Target: addiction module toxin RelE, from Pseudomonadota.

Target sequence: MTYSLRIRIEAEQDLSEAYHYYQDCRAGLGDEFLLCIEATLATITRQPSLYISVHRNVHRALIHRFPFGVFYFVEDDHIIVVAVMHMRRSPQFWRERVN

Starting nanobody, numbered sequentially along the chain: EVQLVESGGGVVQPGGSLRLSCAASGFDFHPFAMHWVRQAPGKGPEWVSSIPNKDGQPLYADSVKGRFTISRDNSKNTLYLQMNSLRPEDTALYYCARTFSLLIELFDPGFFEDYSSQGTLVTVSS

The predicted pose of the binder on its target:
């Protein structure tokens, strides 16, 4: 099965906020964060069931080097990214995006 | 509101050249990889070229390598596609897209329709 990605606008905003936070910490660090995100997105697309479900049909993939998780669900042949959040954030913040 | 507006299309003879532009508004252009996609009449979307958000090599479809050059000007939030040695097979509606990844094949083909306005039509004919 070949899967394709869609990133919801809220998750794009999450990525932009994290990017700018890390760029403010050190020039180029936000770019390193996005590379780790890219690697995780590629793994999710190849093996969407690799990461365990954390709520109903929503899975969480932890990214390398940064304390963030990518939250997604699978719908037919699409992978829908709903959030990219710091591991210390309350689950409520992404649960509201899915129901 | 995120908007991408394409321009620079037209009618040219085979062997001709065109330069397409894509003006972005409503978002910070800088962190995104940018892409050109084309759709020939009666066909699905075809990826053409991608450029990273920072230093790195642009990527091209085999069908356009050596003829097309993608570039970006982050200070103007504008993406460009220089098309040389145009062929009739290049006839299509061209539009631009954004992602947080250079791996465009990971994304749904319909993703490009979500952010496009009308595209810019390129017709290559004798």
């Amino acid at each position: 099965m070949t899967y394709s990605l869609r990133i919801r606008i809220e998750a794009e905003q999450d990525l932009s906020e994290a990017y700018h936070y890390y760029q403010d910490c050190r020039a180029g660090l936000g770019d390193e964060f996005l590379l780790c995100i890219e690697a995780t997105l590629a793994t999710i697309t190849r093996q969407p069931s690799l990461y365990i479900s954390v709520h109903r049909n929503v899975h969480r993939a932890l990214i390398h080097r940064f304390p963030f998780g990518v939250f997604y669900f699978v719908e037919d042949d699409h992978i829908i990214v709903v959030a990219v959040m710091h591991m210390r954030r309350s689950p409520q913040f992404w649960r509201e995006r899915v129901n | 509101e995120v908007q991408l507006v394409e321009s620079g299309g037209g009618v040219v003879q085979p062997g001709g050249s065109l330069r397409l532009s894509c003006a972005a508004s409503g978002f910070d252009f800088h962190p995104f990889a940018m892409h050109w996609v084309r759709q020939a009449p009666g066909k699905g979307p075809e990826w053409v070229s991608s450029i990273p958000n920072k230093d790195g090599q642009p990527l091209y479809a085999d069908s356009v390598k050596g003829r097309f050059t993608i570039s970006r000007d982050n200070s103007k939030n504008t993406l460009y596609l220089q098309m040389n040695s145009l062929r009739p097979e290049d006839t299509a509606l061209y539009y631009c897209a954004r992602t947080f990844s250079l791996l465009i094949e990971l994304f749904d083909p319909g993703f490009f329709e979500d952010y496009s306005s009308q595209g810019t039509l390129v017709t290559v004919s004798s």

All structures and binding effects described here come from computation, not from experiment.

## Step 1: positions 106 and 107

Swapping Leu106→Asp and Phe107→Ile in the binder is predicted to be deleterious. Neither the starting design nor this variant can be placed reliably on the target, so contacts cannot explain the result.

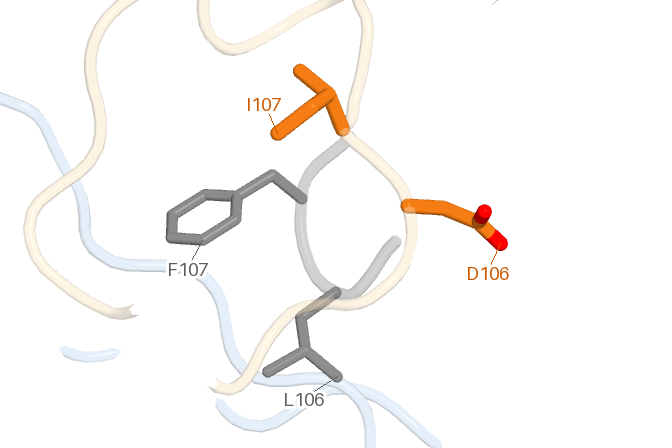
Leu106→Asp and Phe107→Ile, with the old binder overlaid on the new pose, old side chains gray and new ones orange; target residues, otherwise blue, are too distant to draw. Dashes in these pictures mark polar contacts in a single prediction; the description keeps to bonds found in a majority of the models.

## Step 2: position 107

Alone, Phe107→Leu comes out behind the starting design in the prediction. An aromatic ring gives way to a smaller aliphatic side chain, but the binding mode remains too uncertain to say why this matters.

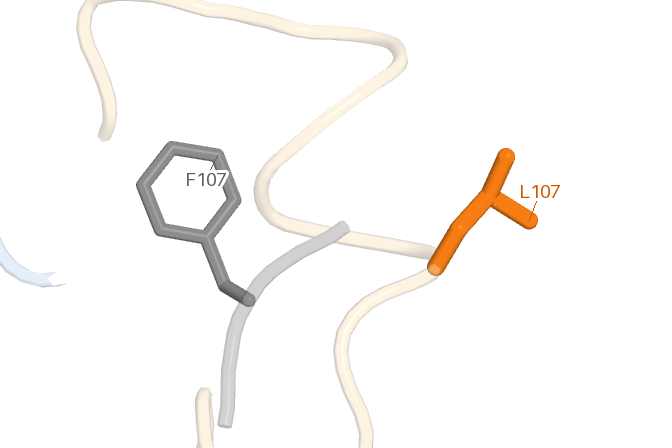
Phe107→Leu, with the old binder overlaid on the new pose and no target residue near enough to draw.

## Step 3: positions 101 and 106

With Ser101→Tyr and Leu106→Val, predicted binding is weaker. The swaps add bulk at one point in the binder's third binding loop (CDR3) and trim it at another. No dependable pose emerges, and their effects cannot be separated.

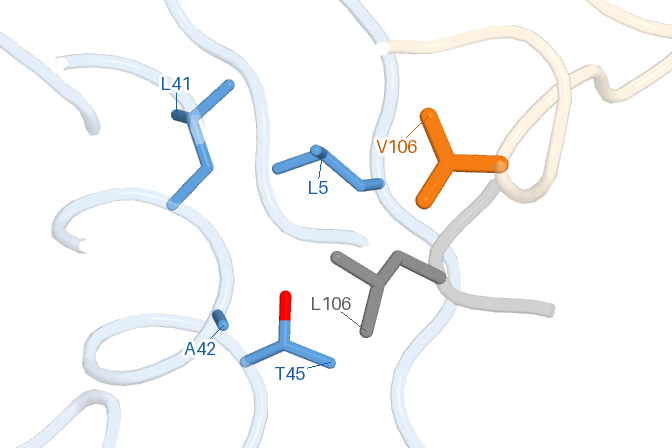
Leu106→Val with target Leu5, Leu41, Ala42 and Thr45.

## Step 4: positions 31 and 106

The pair Pro31→Ile and Leu106→Asp is predicted to be deleterious. One swap removes a backbone constraint in CDR1 and the other adds a charge to CDR3, but there is still no reliable interface to interpret.

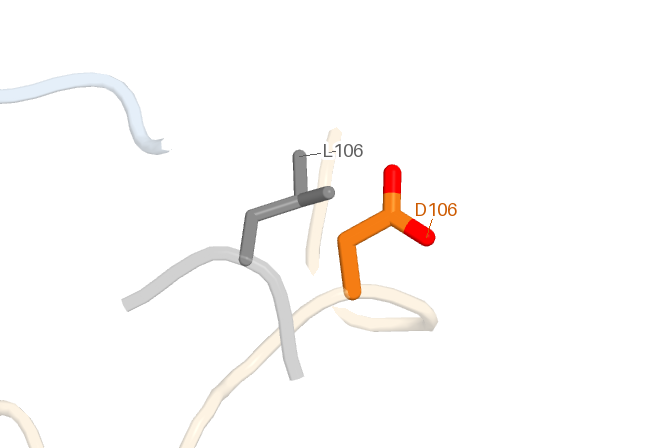
Leu106→Asp, with the old binder superposed on the new pose and no target residue in range.

## Step 5: positions 30 and 101

His30→Met with Ser101→Asn falls behind in the prediction. The pose again stays unresolved and offers no explanation. The starting sequence remains the best design so far.

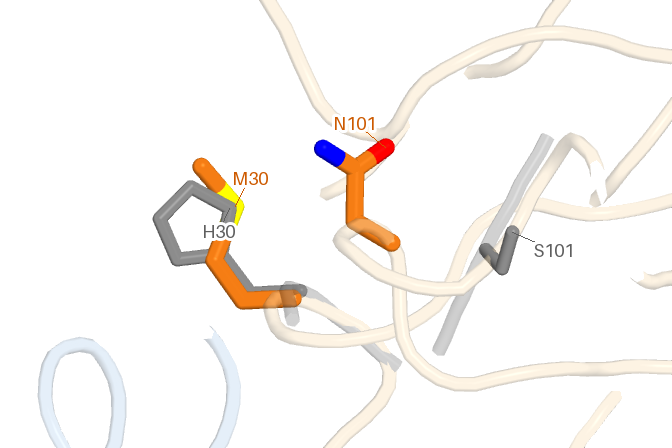
His30→Met and Ser101→Asn, with the old binder overlaid on the new pose and no target residue close enough to show.

## Step 6: positions 52, 101 and 111

Together, Pro52→Arg, Ser101→Thr and Phe111→Gln are predicted to be beneficial. The binder now adopts a well-defined pose. Its Arg52, in CDR2, forms a salt bridge with Glu38 on a target helix, and its Thr101 rests against the same glutamate. Binder Gln111 only grazes target Leu5, Arg6 and Ile7.

Pairing a positive side chain with this acidic residue plausibly helps anchor the binder, although no swap is tested alone. All three are carried forward.

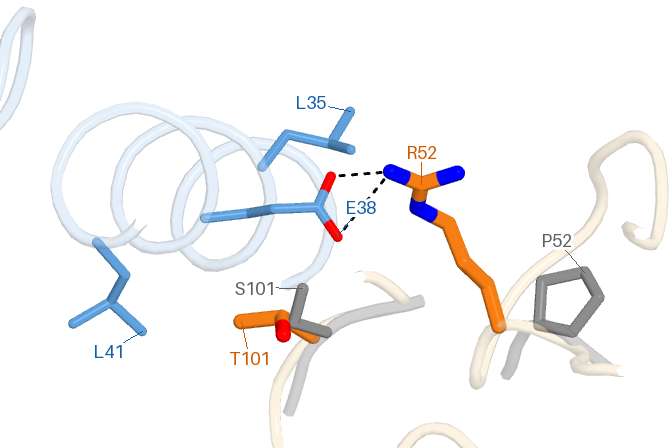
Pro52→Arg and Ser101→Thr with target Leu35, Glu38 and Leu41.

## Step 7: positions 98 and 115

Predicted binding is much weaker after Arg98→Tyr and Tyr115→Pro. In the best design so far, binder Arg98 forms a salt bridge with target Glu12, while binder Tyr115 makes no consistent contact. The variant has no reliable pose. Neutral tyrosine cannot replace the charge pair, a likely cost, but proline may also distort the base of CDR3.

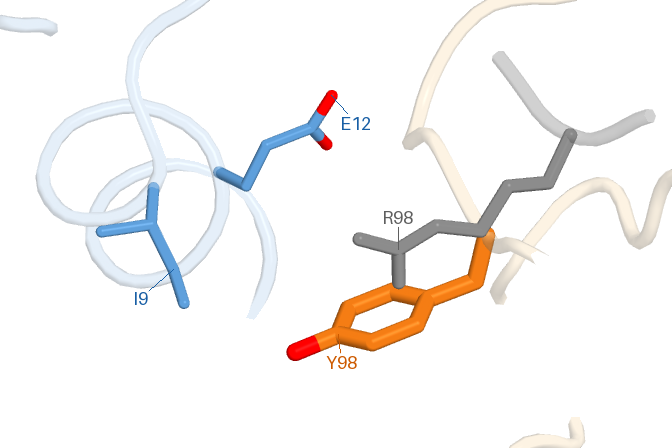
Arg98→Tyr with target Ile9 and Glu12.

## Step 8: position 54

Lys54→Tyr comes out ahead in the prediction and is kept. The lysine lies against target Asp31 only, whereas the tyrosine also reaches target Leu34 and Leu35. Its ring probably suits this partly hydrophobic helix face better than a charged, flexible chain.

Elsewhere, binder Thr101 and Asp108 gain hydrogen bonds to target Glu38 and His78, respectively. Binder Asn53 loses its hydrogen bond to target Asp31, and binder Leu103 loses contact with target Ala42.

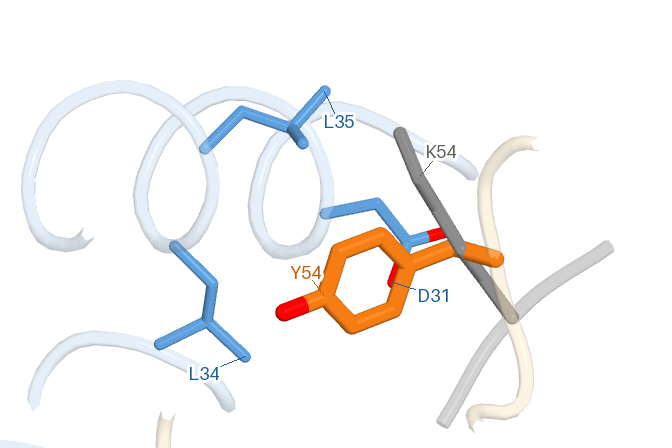
Lys54→Tyr with target Asp31, Leu34 and Leu35.

## Step 9: position 106

On its own, Leu106→Asp is predicted to be strongly deleterious. The leucine sits against target Leu5, Ala42 and Thr45 and shares a backbone hydrogen bond with that Leu5. With aspartate, the pose becomes uncertain. In this arrangement of the loop, a carboxylate is probably a poor match for the largely nonpolar patch.

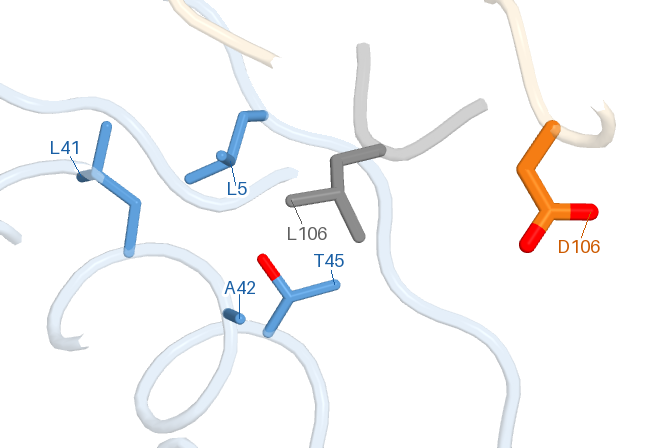
Leu106→Asp, with the variant overlaid on the earlier pose, beside target Leu5, Leu41, Ala42 and Thr45.

## Step 10: position 107

The swap Phe107→Ile is predicted to be neutral. Phenylalanine packs against target Leu5 and Ile7, while isoleucine only brushes Leu5, suggesting that this packing contributes little. The best design so far retains Phe107.

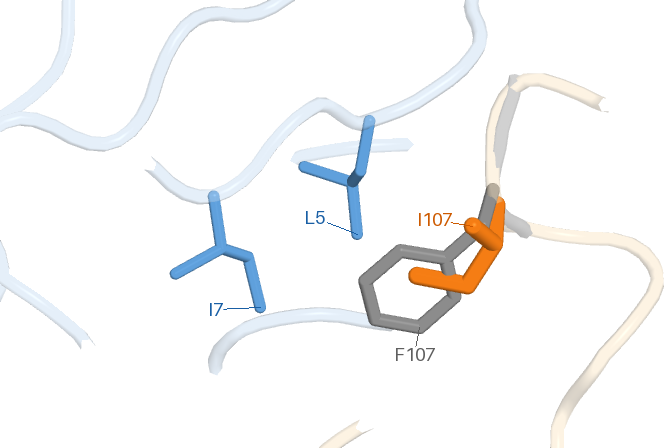
Phe107→Ile with target Leu5 and Ile7.

## Step 11: positions 52 and 98

Arg52→Ala with Arg98→Ile comes out far behind in the prediction. The swaps remove the salt bridges to target Glu38 and Glu12, respectively, and the binder no longer settles into a clear pose. This supports an anchoring role for the arginines without showing how much each contributes.

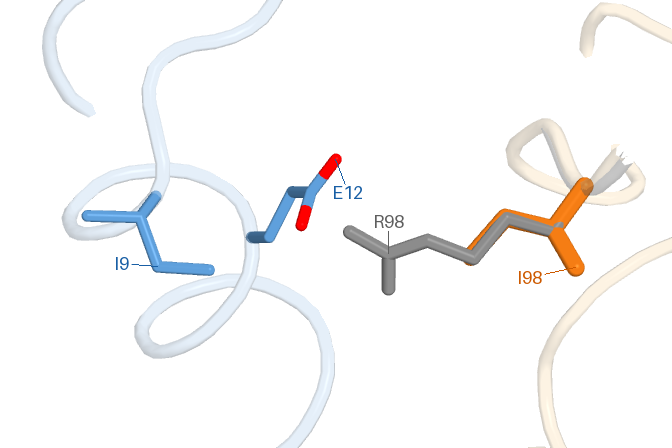
Arg98→Ile, with the variant overlaid on the earlier pose, beside target Ile9 and Glu12.

## Step 12: positions 31 and 100

With Pro31→Ile and Phe100→Leu, predicted binding is stronger. Binder Pro31 touches only target Tyr19, whereas isoleucine contacts target Leu15, Ser16, Tyr19 and Leu34. At binder position 100, the contacts move from target Glu12, Leu15 and Leu34 to Ile7 and Leu15.

Binder Asp28 gains a hydrogen bond to target Ser16, and binder His30 and Arg52 gain contacts with target His20 and Leu35, respectively. Meanwhile, binder Tyr54 leaves target Leu34 and Leu35, and binder Leu106 leaves target Ala42. The two aliphatic side chains may fit this hydrophobic surface better as a pair, but neither can be credited alone. Both are kept.

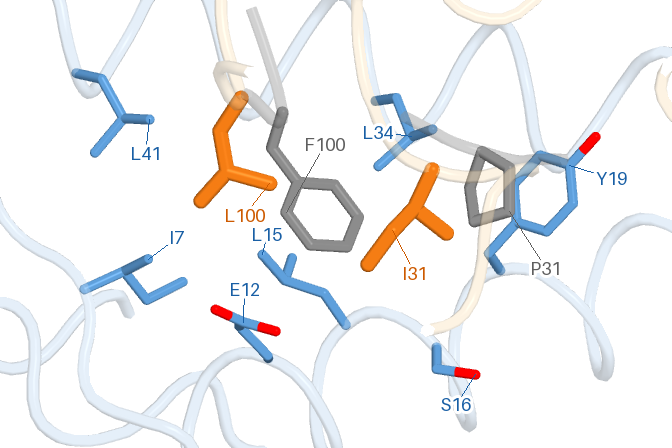
Pro31→Ile and Phe100→Leu with target Ile7, Glu12, Leu15, Ser16, Tyr19, Leu34 and Leu41.

## Step 13: positions 33 and 106

Combining Ala33→Asn with Leu106→Asp makes predicted binding much weaker. Binder Ala33 has no stable contact, and asparagine there just reaches target Glu38. Binder position 106 trades packing against target Thr45 for a glancing contact with target Arg46.

The pose shifts, and despite some new packing elsewhere, binder Arg52 loses its salt bridge to target Glu38 and its contact with target Leu35. Binder His30 also parts from target His20. These losses may explain the result, and either swap could cause them.

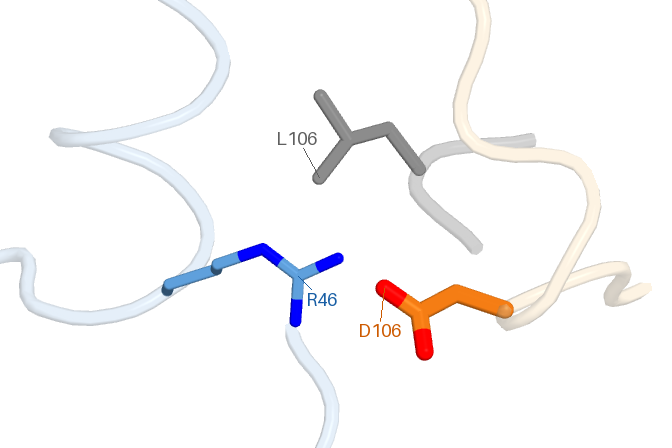
Leu106→Asp with target Arg46, the old binder overlaid on the new pose.

## Step 14: positions 53 and 58

Asn53→Ser with Pro58→Thr is predicted to be deleterious. Binder Asn53 hydrogen-bonds to target Asp31 and lies against target Leu34. The shorter serine loses that bond and hardly reaches the leucine. Binder position 58 makes no lasting contact in either design.

Binder Tyr54 regains target Leu34 and Leu35 and adds a hydrogen bond to target Glu38, while binder Ile31 and Arg52 lose some packing. The gains apparently do not compensate, although an indirect cost of removing the proline is also possible.

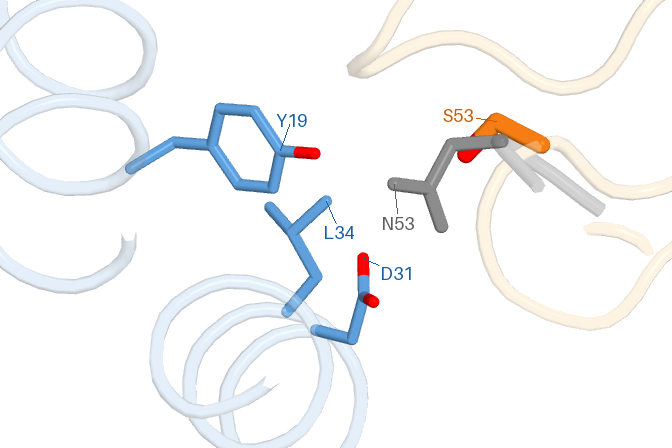
Asn53→Ser with target Tyr19, Asp31 and Leu34.

## Step 15: positions 104 and 106

Ile104→Pro with Leu106→Asp comes out ahead in the prediction, and both swaps are kept. Binder position 104 has no consistent contact before or after. Binder position 106 gives up target Thr45, and binder Asp108 loses a salt bridge to target Arg6, so the contacts do not explain the gain.

Proline may reshape CDR3 so that the aspartate can remain in solvent. Whatever the cause, the contrast with steps 9 and 13 suggests that the effect of Leu106→Asp depends on the surrounding sequence.

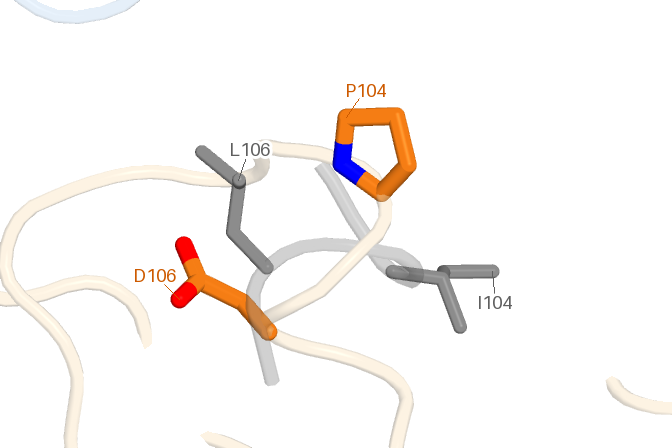
Ile104→Pro and Leu106→Asp, with the old binder overlaid on the new pose and no target residue near enough to draw.

## Step 16: positions 30, 33 and 54

The combination of His30→Gly, Ala33→Asn and Tyr54→Ser is predicted to be strongly deleterious. Glycine loses the histidine's packing against target Tyr19 and His20. Binder Asn33 again only skims target Glu38. Binder Ser54 still touches target Asp31 and adds Leu35, but binder Asn53 loses its hydrogen bond to that aspartate.

The lost CDR1 packing is a plausible cause. Ala33→Asn is also suspect, since both variants carrying it fall far behind, but it is never tested alone.

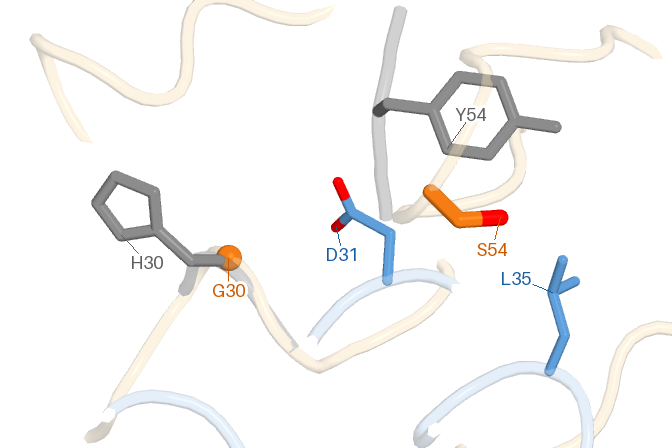
His30→Gly and Tyr54→Ser with target Asp31 and Leu35, the old binder overlaid on the new pose.

## Final design

The best design overall comes from step 15. It carries Pro31→Ile, Pro52→Arg, Lys54→Tyr, Phe100→Leu, Ser101→Thr, Ile104→Pro, Leu106→Asp and Phe111→Gln. Its predicted binding is far stronger than that of the starting design, and its interface is modelled with confidence.

Final sequence: EVQLVESGGGVVQPGGSLRLSCAASGFDFHIFAMHWVRQAPGKGPEWVSSIRNYDGQPLYADSVKGRFTISRDNSKNTLYLQMNSLRPEDTALYYCARTLTLLPEDFDPGQFEDYSSQGTLVTVSS

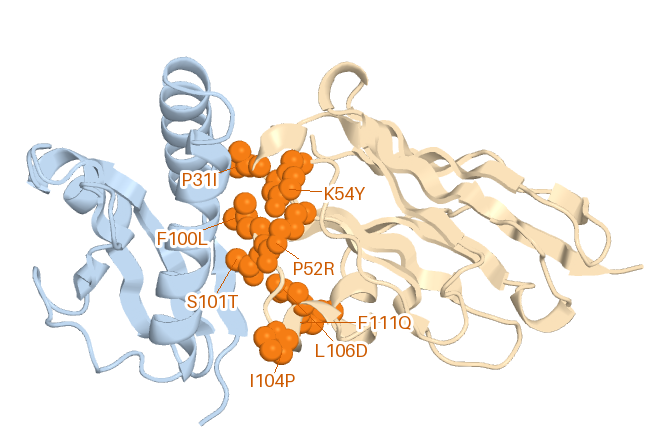
The final complex, with the target pale blue, the binder pale orange and side chains that differ from the start as orange spheres.

## What the target favors

The predictions favor arginines at binder positions 52 and 98, paired with target Glu38 and Glu12. Binder Thr101 and the backbone of binder Leu102 also engage the first glutamate, and binder Phe32 lies against the second. Aliphatic side chains suit the hydrophobic surface: binder Ile31 covers target Tyr19 and Leu34, binder Leu100 meets target Ile7 and Leu15, and binder Leu103 meets target Ala42.

Around these, the favored design uses polar and aromatic residues. Binder Asp28 hydrogen-bonds to target Ser16 and His20, binder His30 lies against target Tyr19 and His20, and binder Asn53 and Tyr54 meet target Asp31.

The predictions disfavor variants that remove the arginines, shorten binder His30 or Asn53, or put asparagine at binder position 33, although this evidence comes from combined swaps. Aspartate at binder position 106 is best avoided where the loop presses it against target Leu5, Ala42 and Thr45; it comes out ahead only alongside binder Pro104.